User: The target is a bacterial 2-dehydro-3-deoxy-D-gluconate 5-dehydrogenase.

Target sequence: MKKVIVTGGTGGIGAGVAHCLAGVGCKVIAVSASQAELNAFPPQEGIELRLMDVTDQASVDAVFGPLDRLDGLVNCAGILRRGDEYDIDVFQRVIDVNLVGTMRCCLAAQTLLATSKGSIVNTASMLSTFGGPLVPAYSASKGGVSQLTKSLAGEWADDGIRVNAIAPGWIETEMTQGLRDNPERAEGIMARTPMKRWGKTSEVGALVRWLLSEEASFVTGSVYPVDGGYLAM

Starting binder: SELEEQIDYLEWQIDKKYIQLEFYDNDLAMLKRELAANEGKNGAKEAQLEREIREVLADIATVEAQIADMEAQVAELEAQLAAQ

Folding the sequences together gives this model.
Amino acid sequence: MKKVIVTGGTGGIGAGVAHCLAGVGCKVIAVSASQAELNAFPPQEGIELRLMDVTDQASVDAVFGPLDRLDGLVNCAGILRRGDEYDIDVFQRVIDVNLVGTMRCCLAAQTLLATSKGSIVNTASMLSTFGGPLVPAYSASKGGVSQLTKSLAGEWADDGIRVNAIAPGWIETEMTQGLRDNPERAEGIMARTPMKRWGKTSEVGALVRWLLSEEASFVTGSVYPVDGGYLAM
Amino acid sequence: SELEEQIDYLEWQIDKKYIQLEFYDNDLAMLKRELAANEGKNGAKEAQLEREIREVLADIATVEAQIADMEAQVAELEAQLAAQ
Repeated sequence: MKKVIVTGGTGGIGAGVAHCLAGVGCKVIAVSASQAELNAFPPQEGIELRLMDVTDQASVDAVFGPLDRLDGLVNCAGILRRGDEYDIDVFQRVIDVNLVGTMRCCLAAQTLLATSKGSIVNTASMLSTFGGPLVPAYSASKGGVSQLTKSLAGEWADDGIRVNAIAPGWIETEMTQGLRDNPERAEGIMARTPMKRWGKTSEVGALVRWLLSEEASFVTGSVYPVDGGYLAM
Repeated sequence: SELEEQIDYLEWQIDKKYIQLEFYDNDLAMLKRELAANEGKNGAKEAQLEREIREVLADIATVEAQIADMEAQVAELEAQLAAQ
């Protein structure tokens, strides 16, 4: 039975990934920096909840240190502050969570994943490409995660660790509900998506599951859009 | 502490609202691009896009007000915490 940590695993895409992995028999540790978010997460078989702040080394060590096994790490933790990211302290905060936090968790997992011949799935891009001018820190952090994914894949190949990333598009989550409930706006978004629909978190989870599996044994160093063709156009 | 728990809850809600706001802003950008592409070509289509833009701007303003209110609450709670 595979053991997987999902950062940001109690909300949005991360919660969907955690659910999908638990549904196929993984033991999932879903983490969040917010105790309130953990308290609100419905209990679910196969998912253990832990408080973890990816920007705090002691917090990360407390979760990874006691583990005797880890087969997968999925980094879905991330923030953005649209409109505020030209304030340098806000910029730094976004970088610290999205990029440095991803690296911190990858480093914390490295020895465990080398032993298990496990793998990492990072989250390189969210659906924010058209709003890039208002999210310079978010954009920089996700570009950084894409390059980090390639660097770690190269360096950790000899350890048997594969490292990939996903780039989700317009996915049904709580954060997209307002757009999906308005028929005209939903139609406009779907018209710009070649597959003409919203993706489901289970569809993102299916790709993550496959990337973590032995079926992806020659797959490393790549970023995989899960966007119904949106970014191809 | 109770103050820290309240701040944690509000920061979690603020994070979600910023993500929600970004999705609305991406929709707005696409609507504006479509309007520019249809300028002077189809009055009914232009009117439809202008209405949709106004609706998304109203949704954006609502979310921005919710964020501002929660940020004001966090600032007050942080001042209370610092005074302890």

Expert: Every structure and binding effect here comes from computation rather than experiment.

User: The first step changes the binder by K16N, R51N and V56Y. K16 touches target M175, R51 pairs with target E184, and V56 meets target R185. Is the variant a stronger binder?

Expert: No, it is predicted to be far weaker, with no reliable placement. Losing R51's charge pairing may contribute, but the changes cannot be separated.

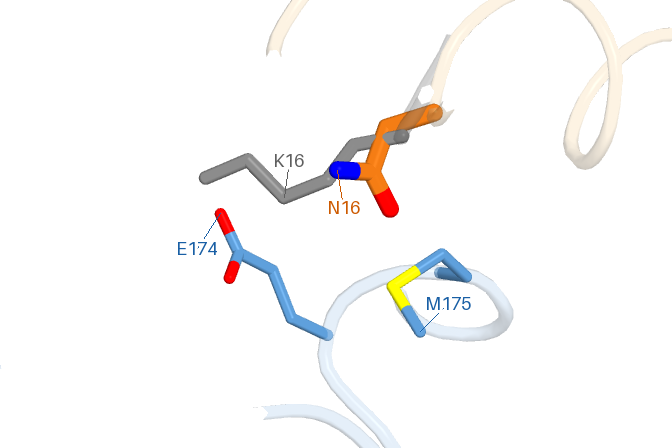
K16N overlaid near target E174 and M175, with old side chain gray, new orange and target residues blue. Here and below, any dashes link polar atoms that lie close in one sampled model; the description keeps to bonds found in a majority of the models.

User: Next come Q20F, E22D and E64K. Q20 grazes target M175, E22 touches target L80 and V135, and E64 pairs with target R82. Is this a downgrade?

Expert: Yes, a large predicted downgrade, without a dependable pose. A lysine facing that arginine could turn attraction into repulsion.

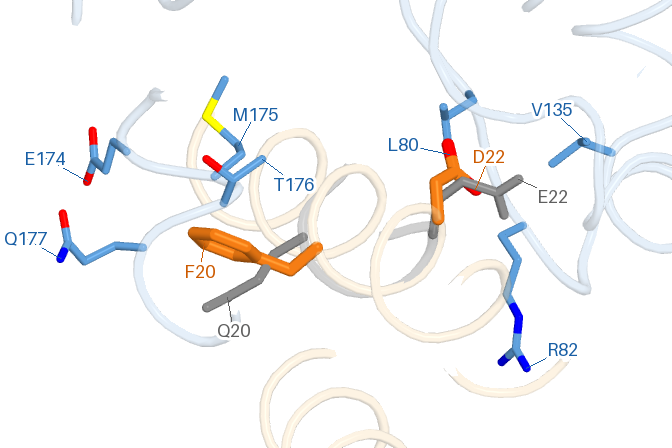
E22D and Q20F overlaid near target L80, V135 and M175.

User: Do F23T, R33V and E64Y improve binding? F23 lies against target L127, W170, M175 and T176, R33 brushes target F130, and E64 pairs with target R82.

Expert: No, the prediction is a long step backward. T23 reaches only target T176, V33 has no lasting contact, and Y64 hydrogen-bonds to target R82. Threonine is probably too small for the ring's largely hydrophobic site.

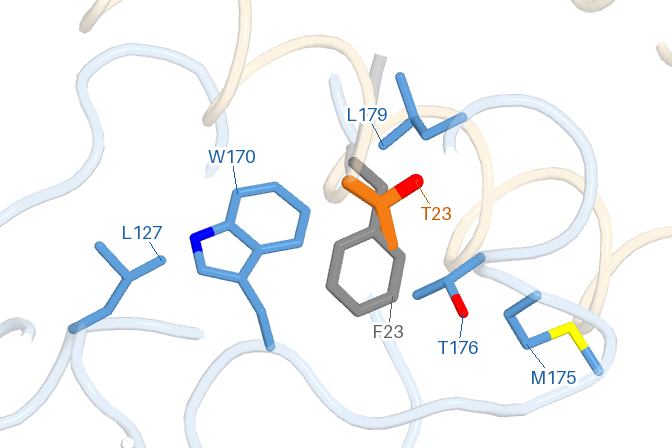
F23T near target L127, W170, M175 and T176.

User: Do D25Y, N26D and R33K raise, lower or preserve binding? D25 pairs with target R82, N26 touches target W170, and R33 skims target F130.

Expert: They sharply lower predicted binding, leaving the pose uncertain. Losing a salt bridge and placing a charge beside tryptophan are both plausible costs.

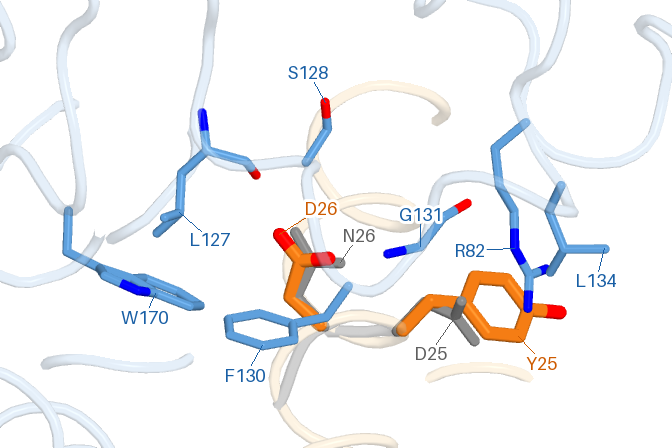
N26D and D25Y overlaid near target R82 and W170.

User: W12 covers target S34, A36, E37 and A40, N26 meets target W170, and E55 sits near the like-charged target E184. Do W12K, N26Y and E55T undermine the working design?

Expert: Yes, severely in the model, and no trustworthy pose emerges. Lysine lacks tryptophan's broad face, and tyrosine may crowd target W170.

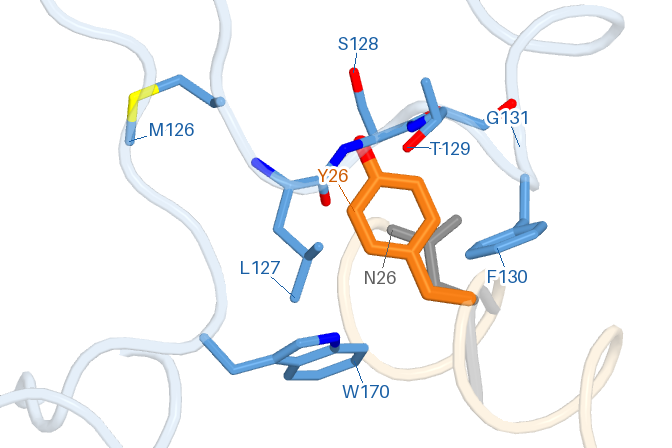
N26Y overlaid near target L127, F130 and W170.

User: Do W12H, D25E and D27Q make a stronger binder? W12 covers the patch around target A36, D25 pairs with target R82, and D27 touches target L179, R185 and I189.

Expert: No, a much weaker one is predicted, with no settled placement. The smaller ring or longer acid may fit poorly.

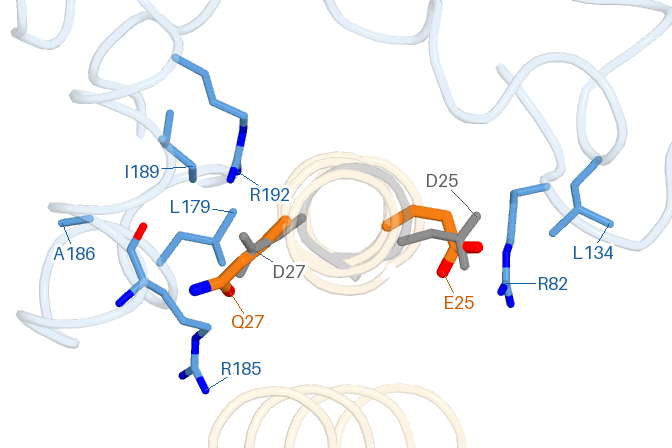
D27Q and D25E overlaid near target R82, L179 and R185.

User: Are Y9E, R33Q and E76A a downgrade? Y9 touches target A36, R33 grazes target F130, and E76 has no regular partner.

Expert: Yes, a large computed downgrade. E9 still touches target A36, while Q33 and A76 make no lasting contact. These small differences don't explain the drop.

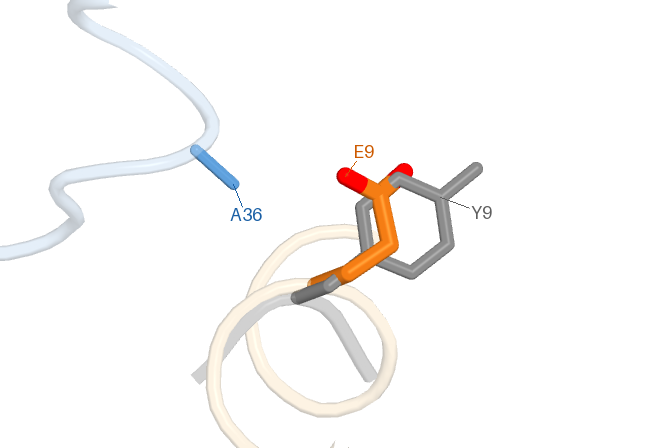
Y9E beside target A36.

User: Are W12I, F23L and Y24S an improvement? W12 lies by target A36, F23 against target W170 and its neighbors, and Y24 against target L179.

Expert: No, a major predicted setback, with an unreliable pose. Replacing all these rings probably removes too much packing surface.

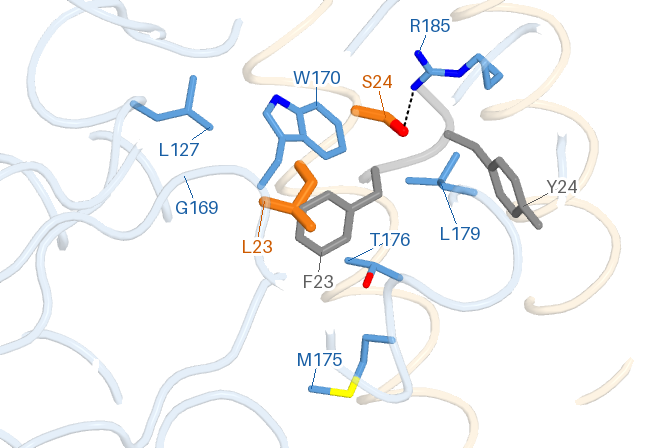
F23L and Y24S overlaid near target W170, T176 and L179.

User: D15 pairs with target R81, N26 touches target W170, and D27 meets target L179, R185 and I189. Do D15N, N26A and D27A raise, lower or preserve binding?

Expert: They raise predicted binding, and this becomes the working design. N15 hydrogen-bonds to target R81, A26 keeps target W170, and A27 keeps target L179. Binder E22 and F23 also gain target F130, and binder K16 gains target E174. Removing polar groups from a hydrophobic surface may help, though the changes share the credit.

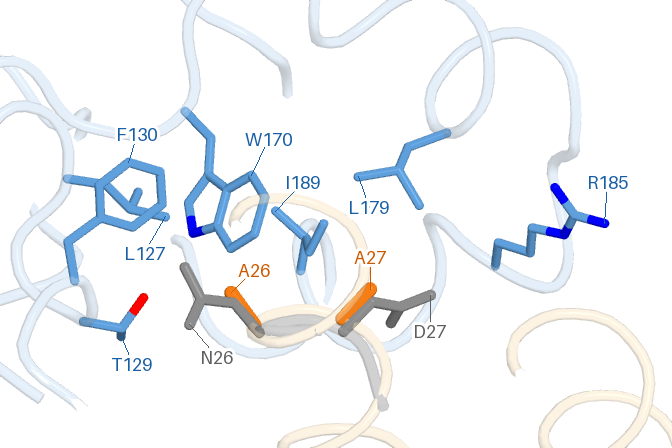
D27A and N26A near target W170, L179 and I189.

User: Do Q20M, E22F and M30A undermine that design? Q20 grazes target M175, E22 touches target L80, F130 and V135, and M30 reaches target G188, I189, R192 and Y230.

Expert: No, they are predicted to build on it, and all carry forward. M20 rests against target M175, F22 against target L80, L127 and V135, and A30 against target G188 and I189. Binder F23 loses target F130 and M175. Nonpolar side chains plausibly suit these surroundings, but no single change is shown to be responsible.

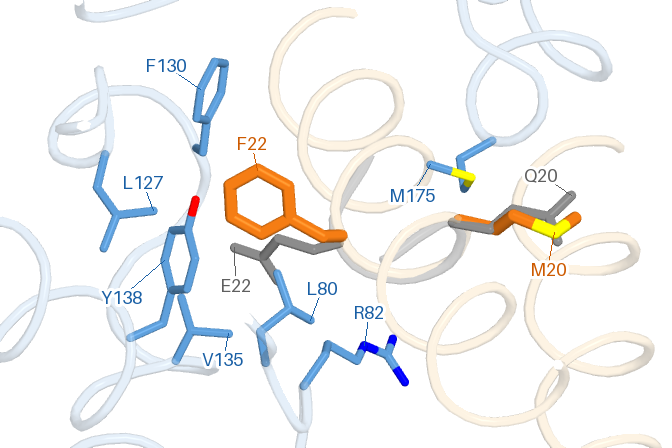
E22F and Q20M near target L80, L127, V135 and M175.

User: Do I19G, F23Y and A61D give a stronger binder? I19 touches target L80 and M175, F23 touches target W170 and T176, and A61 has no steady partner.

Expert: No, predicted binding is about the same, so the working design stays. G19 only skims its partners, D61 remains free, and Y23 holds target W170 and T176 while adding M175. Keeping an aromatic ring probably preserves the fit.

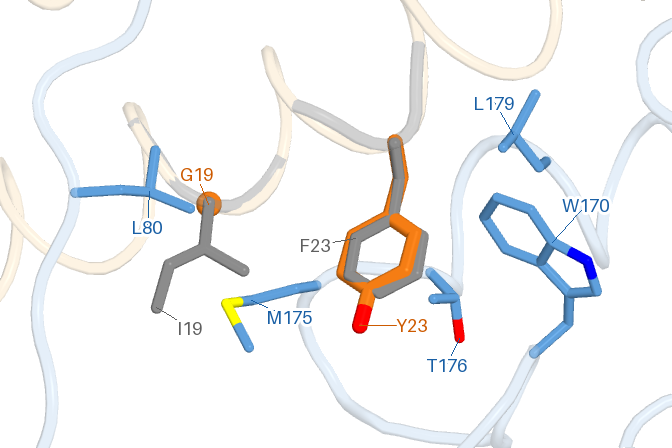
F23Y and I19G near target L80, W170, M175 and T176.

User: Are F22W, R51M and E64R a downgrade? F22 meets target L80, L127 and V135, while R51 and E64 pair with target E184 and R82, respectively.

Expert: Yes, a steep predicted downgrade. Both salt bridges vanish, and W22 trades target L80 and V135 for R82 and W170. Lost charge pairing, excess bulk or both could be responsible.

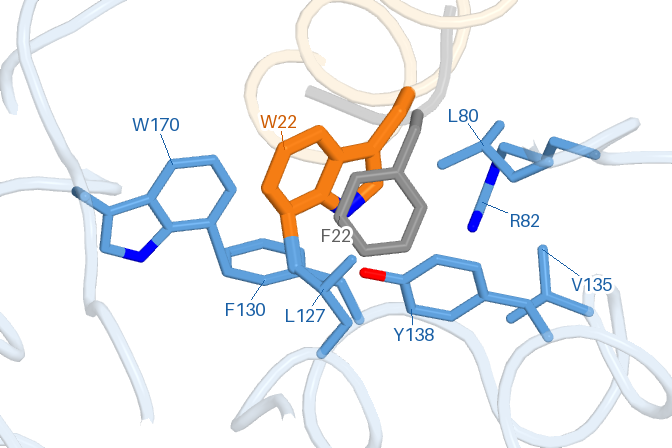
F22W near target L80, R82, L127 and W170.

User: Do Y9I, D25E and I60D improve matters? Y9 touches target A36, D25 pairs with target R82, and I60 brushes that arginine.

Expert: No, predicted binding falls far back, and the binder sits differently. I9 loses contact, while E25 and D60 both pair with target R185. The acids may favor a competing placement.

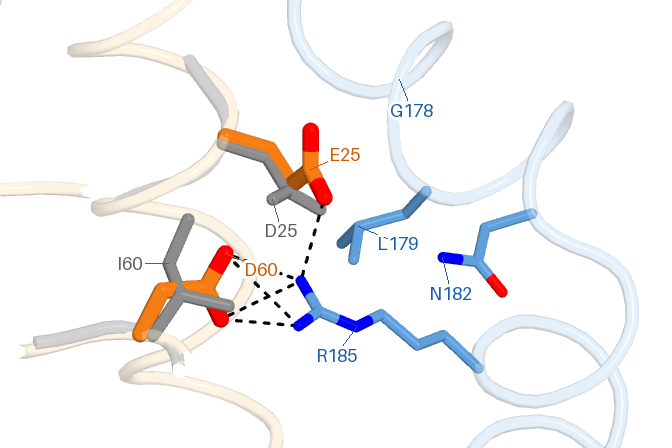
D25E and I60D near target L179 and R185, with the old binder overlaid on the new pose.

User: Do F23L, D25A and K45E raise, lower or preserve binding? F23 touches target W170 and T176, D25 pairs with target R82, and K45 with target E187.

Expert: They greatly lower it in the prediction, and the pose shifts. L23 moves to target L80 and L127, A25 meets target L179, and E45 loses contact. The ring and salt bridges may have fixed the binder's orientation.

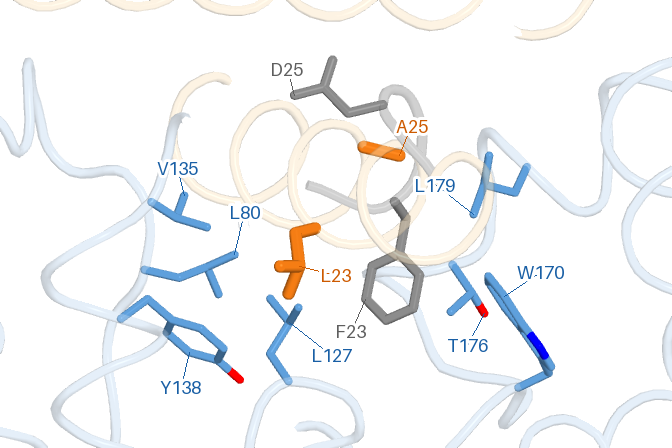
F23L and D25A near target L80, L127 and L179.

User: Do F22E, A30M and E52M undermine the working design? F22 meets target L80, L127 and V135, A30 meets target G188 and I189, and E52 lies by target E184 and pairs with R185.

Expert: No, the variant keeps pace in the model, but is not adopted. E22 touches target L80, F130 and V135, M30 touches target I189, and M52 lies along target E184 and R185. Binder position 22 apparently need not be aromatic.

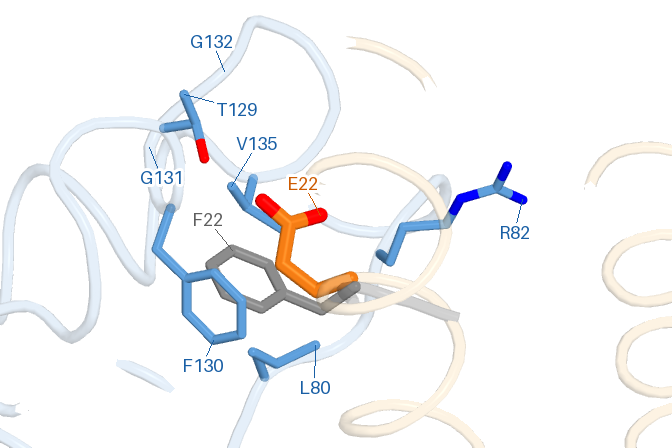
F22E near target L80, F130 and V135.

User: Is a variant with M20Q, A27D and T62V stronger? M20 touches target M175, A27 touches target L179, and T62 has no consistent contact.

Expert: No, it is predicted to be far weaker, with no credible pose. Returning an acid to the hydrophobic surroundings of target L179 may be costly.

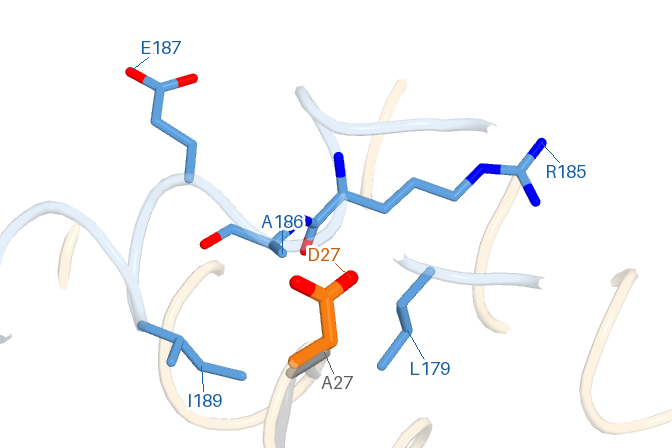
A27D overlaid near target L179, R185 and I189.

User: Are I19G, M20Q and A30M a downgrade? I19 meets target L80 and M175, M20 meets target M175, and A30 meets target G188 and I189.

Expert: No, essentially a lateral move in the prediction, leaving the working design unchanged. G19 makes only faint contact, Q20 retains target M175, and M30 adds target R192. Tolerance of M20Q here points toward A27D in the previous step, although T62V is not excluded.

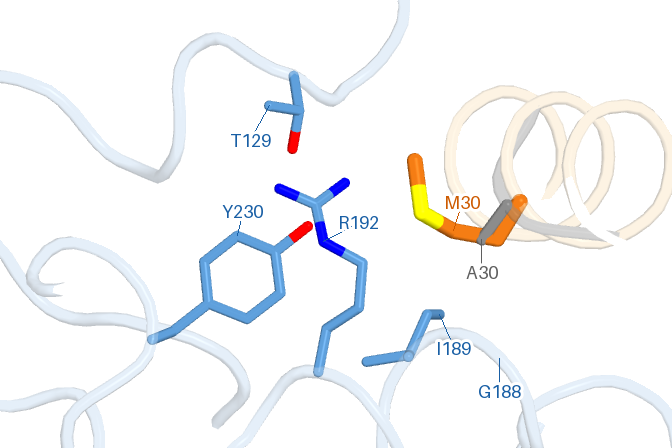
A30M near target G188, I189 and R192.

User: Are L21W, Y24E and D25N an improvement? L21 and D25 engage target R82, and Y24 rests on target L179.

Expert: No, a large predicted step backward, with the placement unresolved. Asparagine cannot keep the salt bridge, and glutamate may be a poor partner for leucine.

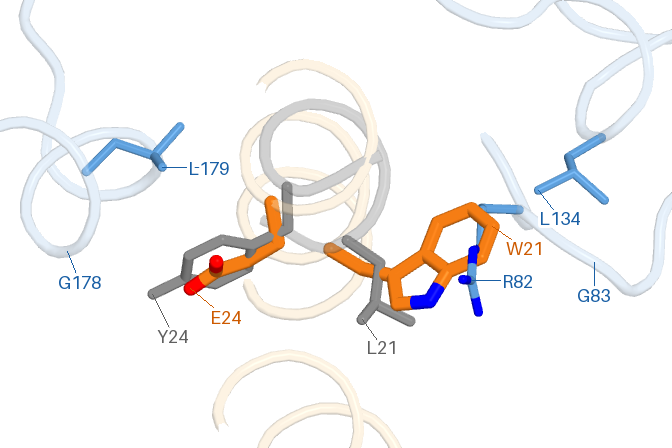
L21W and Y24E overlaid near target R82 and L179.

User: Which design is best overall, and what does this target want?

Expert: The best carries D15N, Q20M, E22F, N26A, D27A and M30A. It is predicted to bind far better than the start, with a confidently modelled interface.

Its sequence is: SELEEQIDYLEWQINKKYIMLFFYDAALAALKRELAANEGKNGAKEAQLEREIREVLADIATVEAQIADMEAQVAELEAQLAAQ

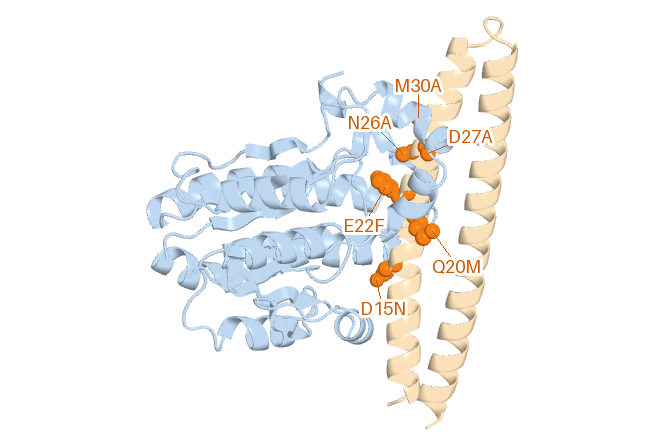
The final complex, with target pale blue, binder pale orange and changed side chains as orange spheres.

The predictions favor a first helix carrying large rings: W12 over target A36, E37 and A40, phenylalanine or tyrosine at 23 against target W170 and T176, and Y24 on target L179. They also favor small nonpolar side chains at binder positions 26 and 27, facing target W170 and L179. Binder positions 19, 20 and 30 look more forgiving, and 22 accepts phenylalanine or glutamate.

Around this core, the favored design pairs charges: binder D25 and E64 with target R82, binder R51 with target E184, and binder K45 with target E187. Every variant changing these residues, Y9 or W12 is predicted to be far worse, though always with other changes present, so individual blame remains an inference. The predictions favor keeping them, and avoiding a nonaromatic side chain at binder position 23 or an acid at 24, 26 or 27.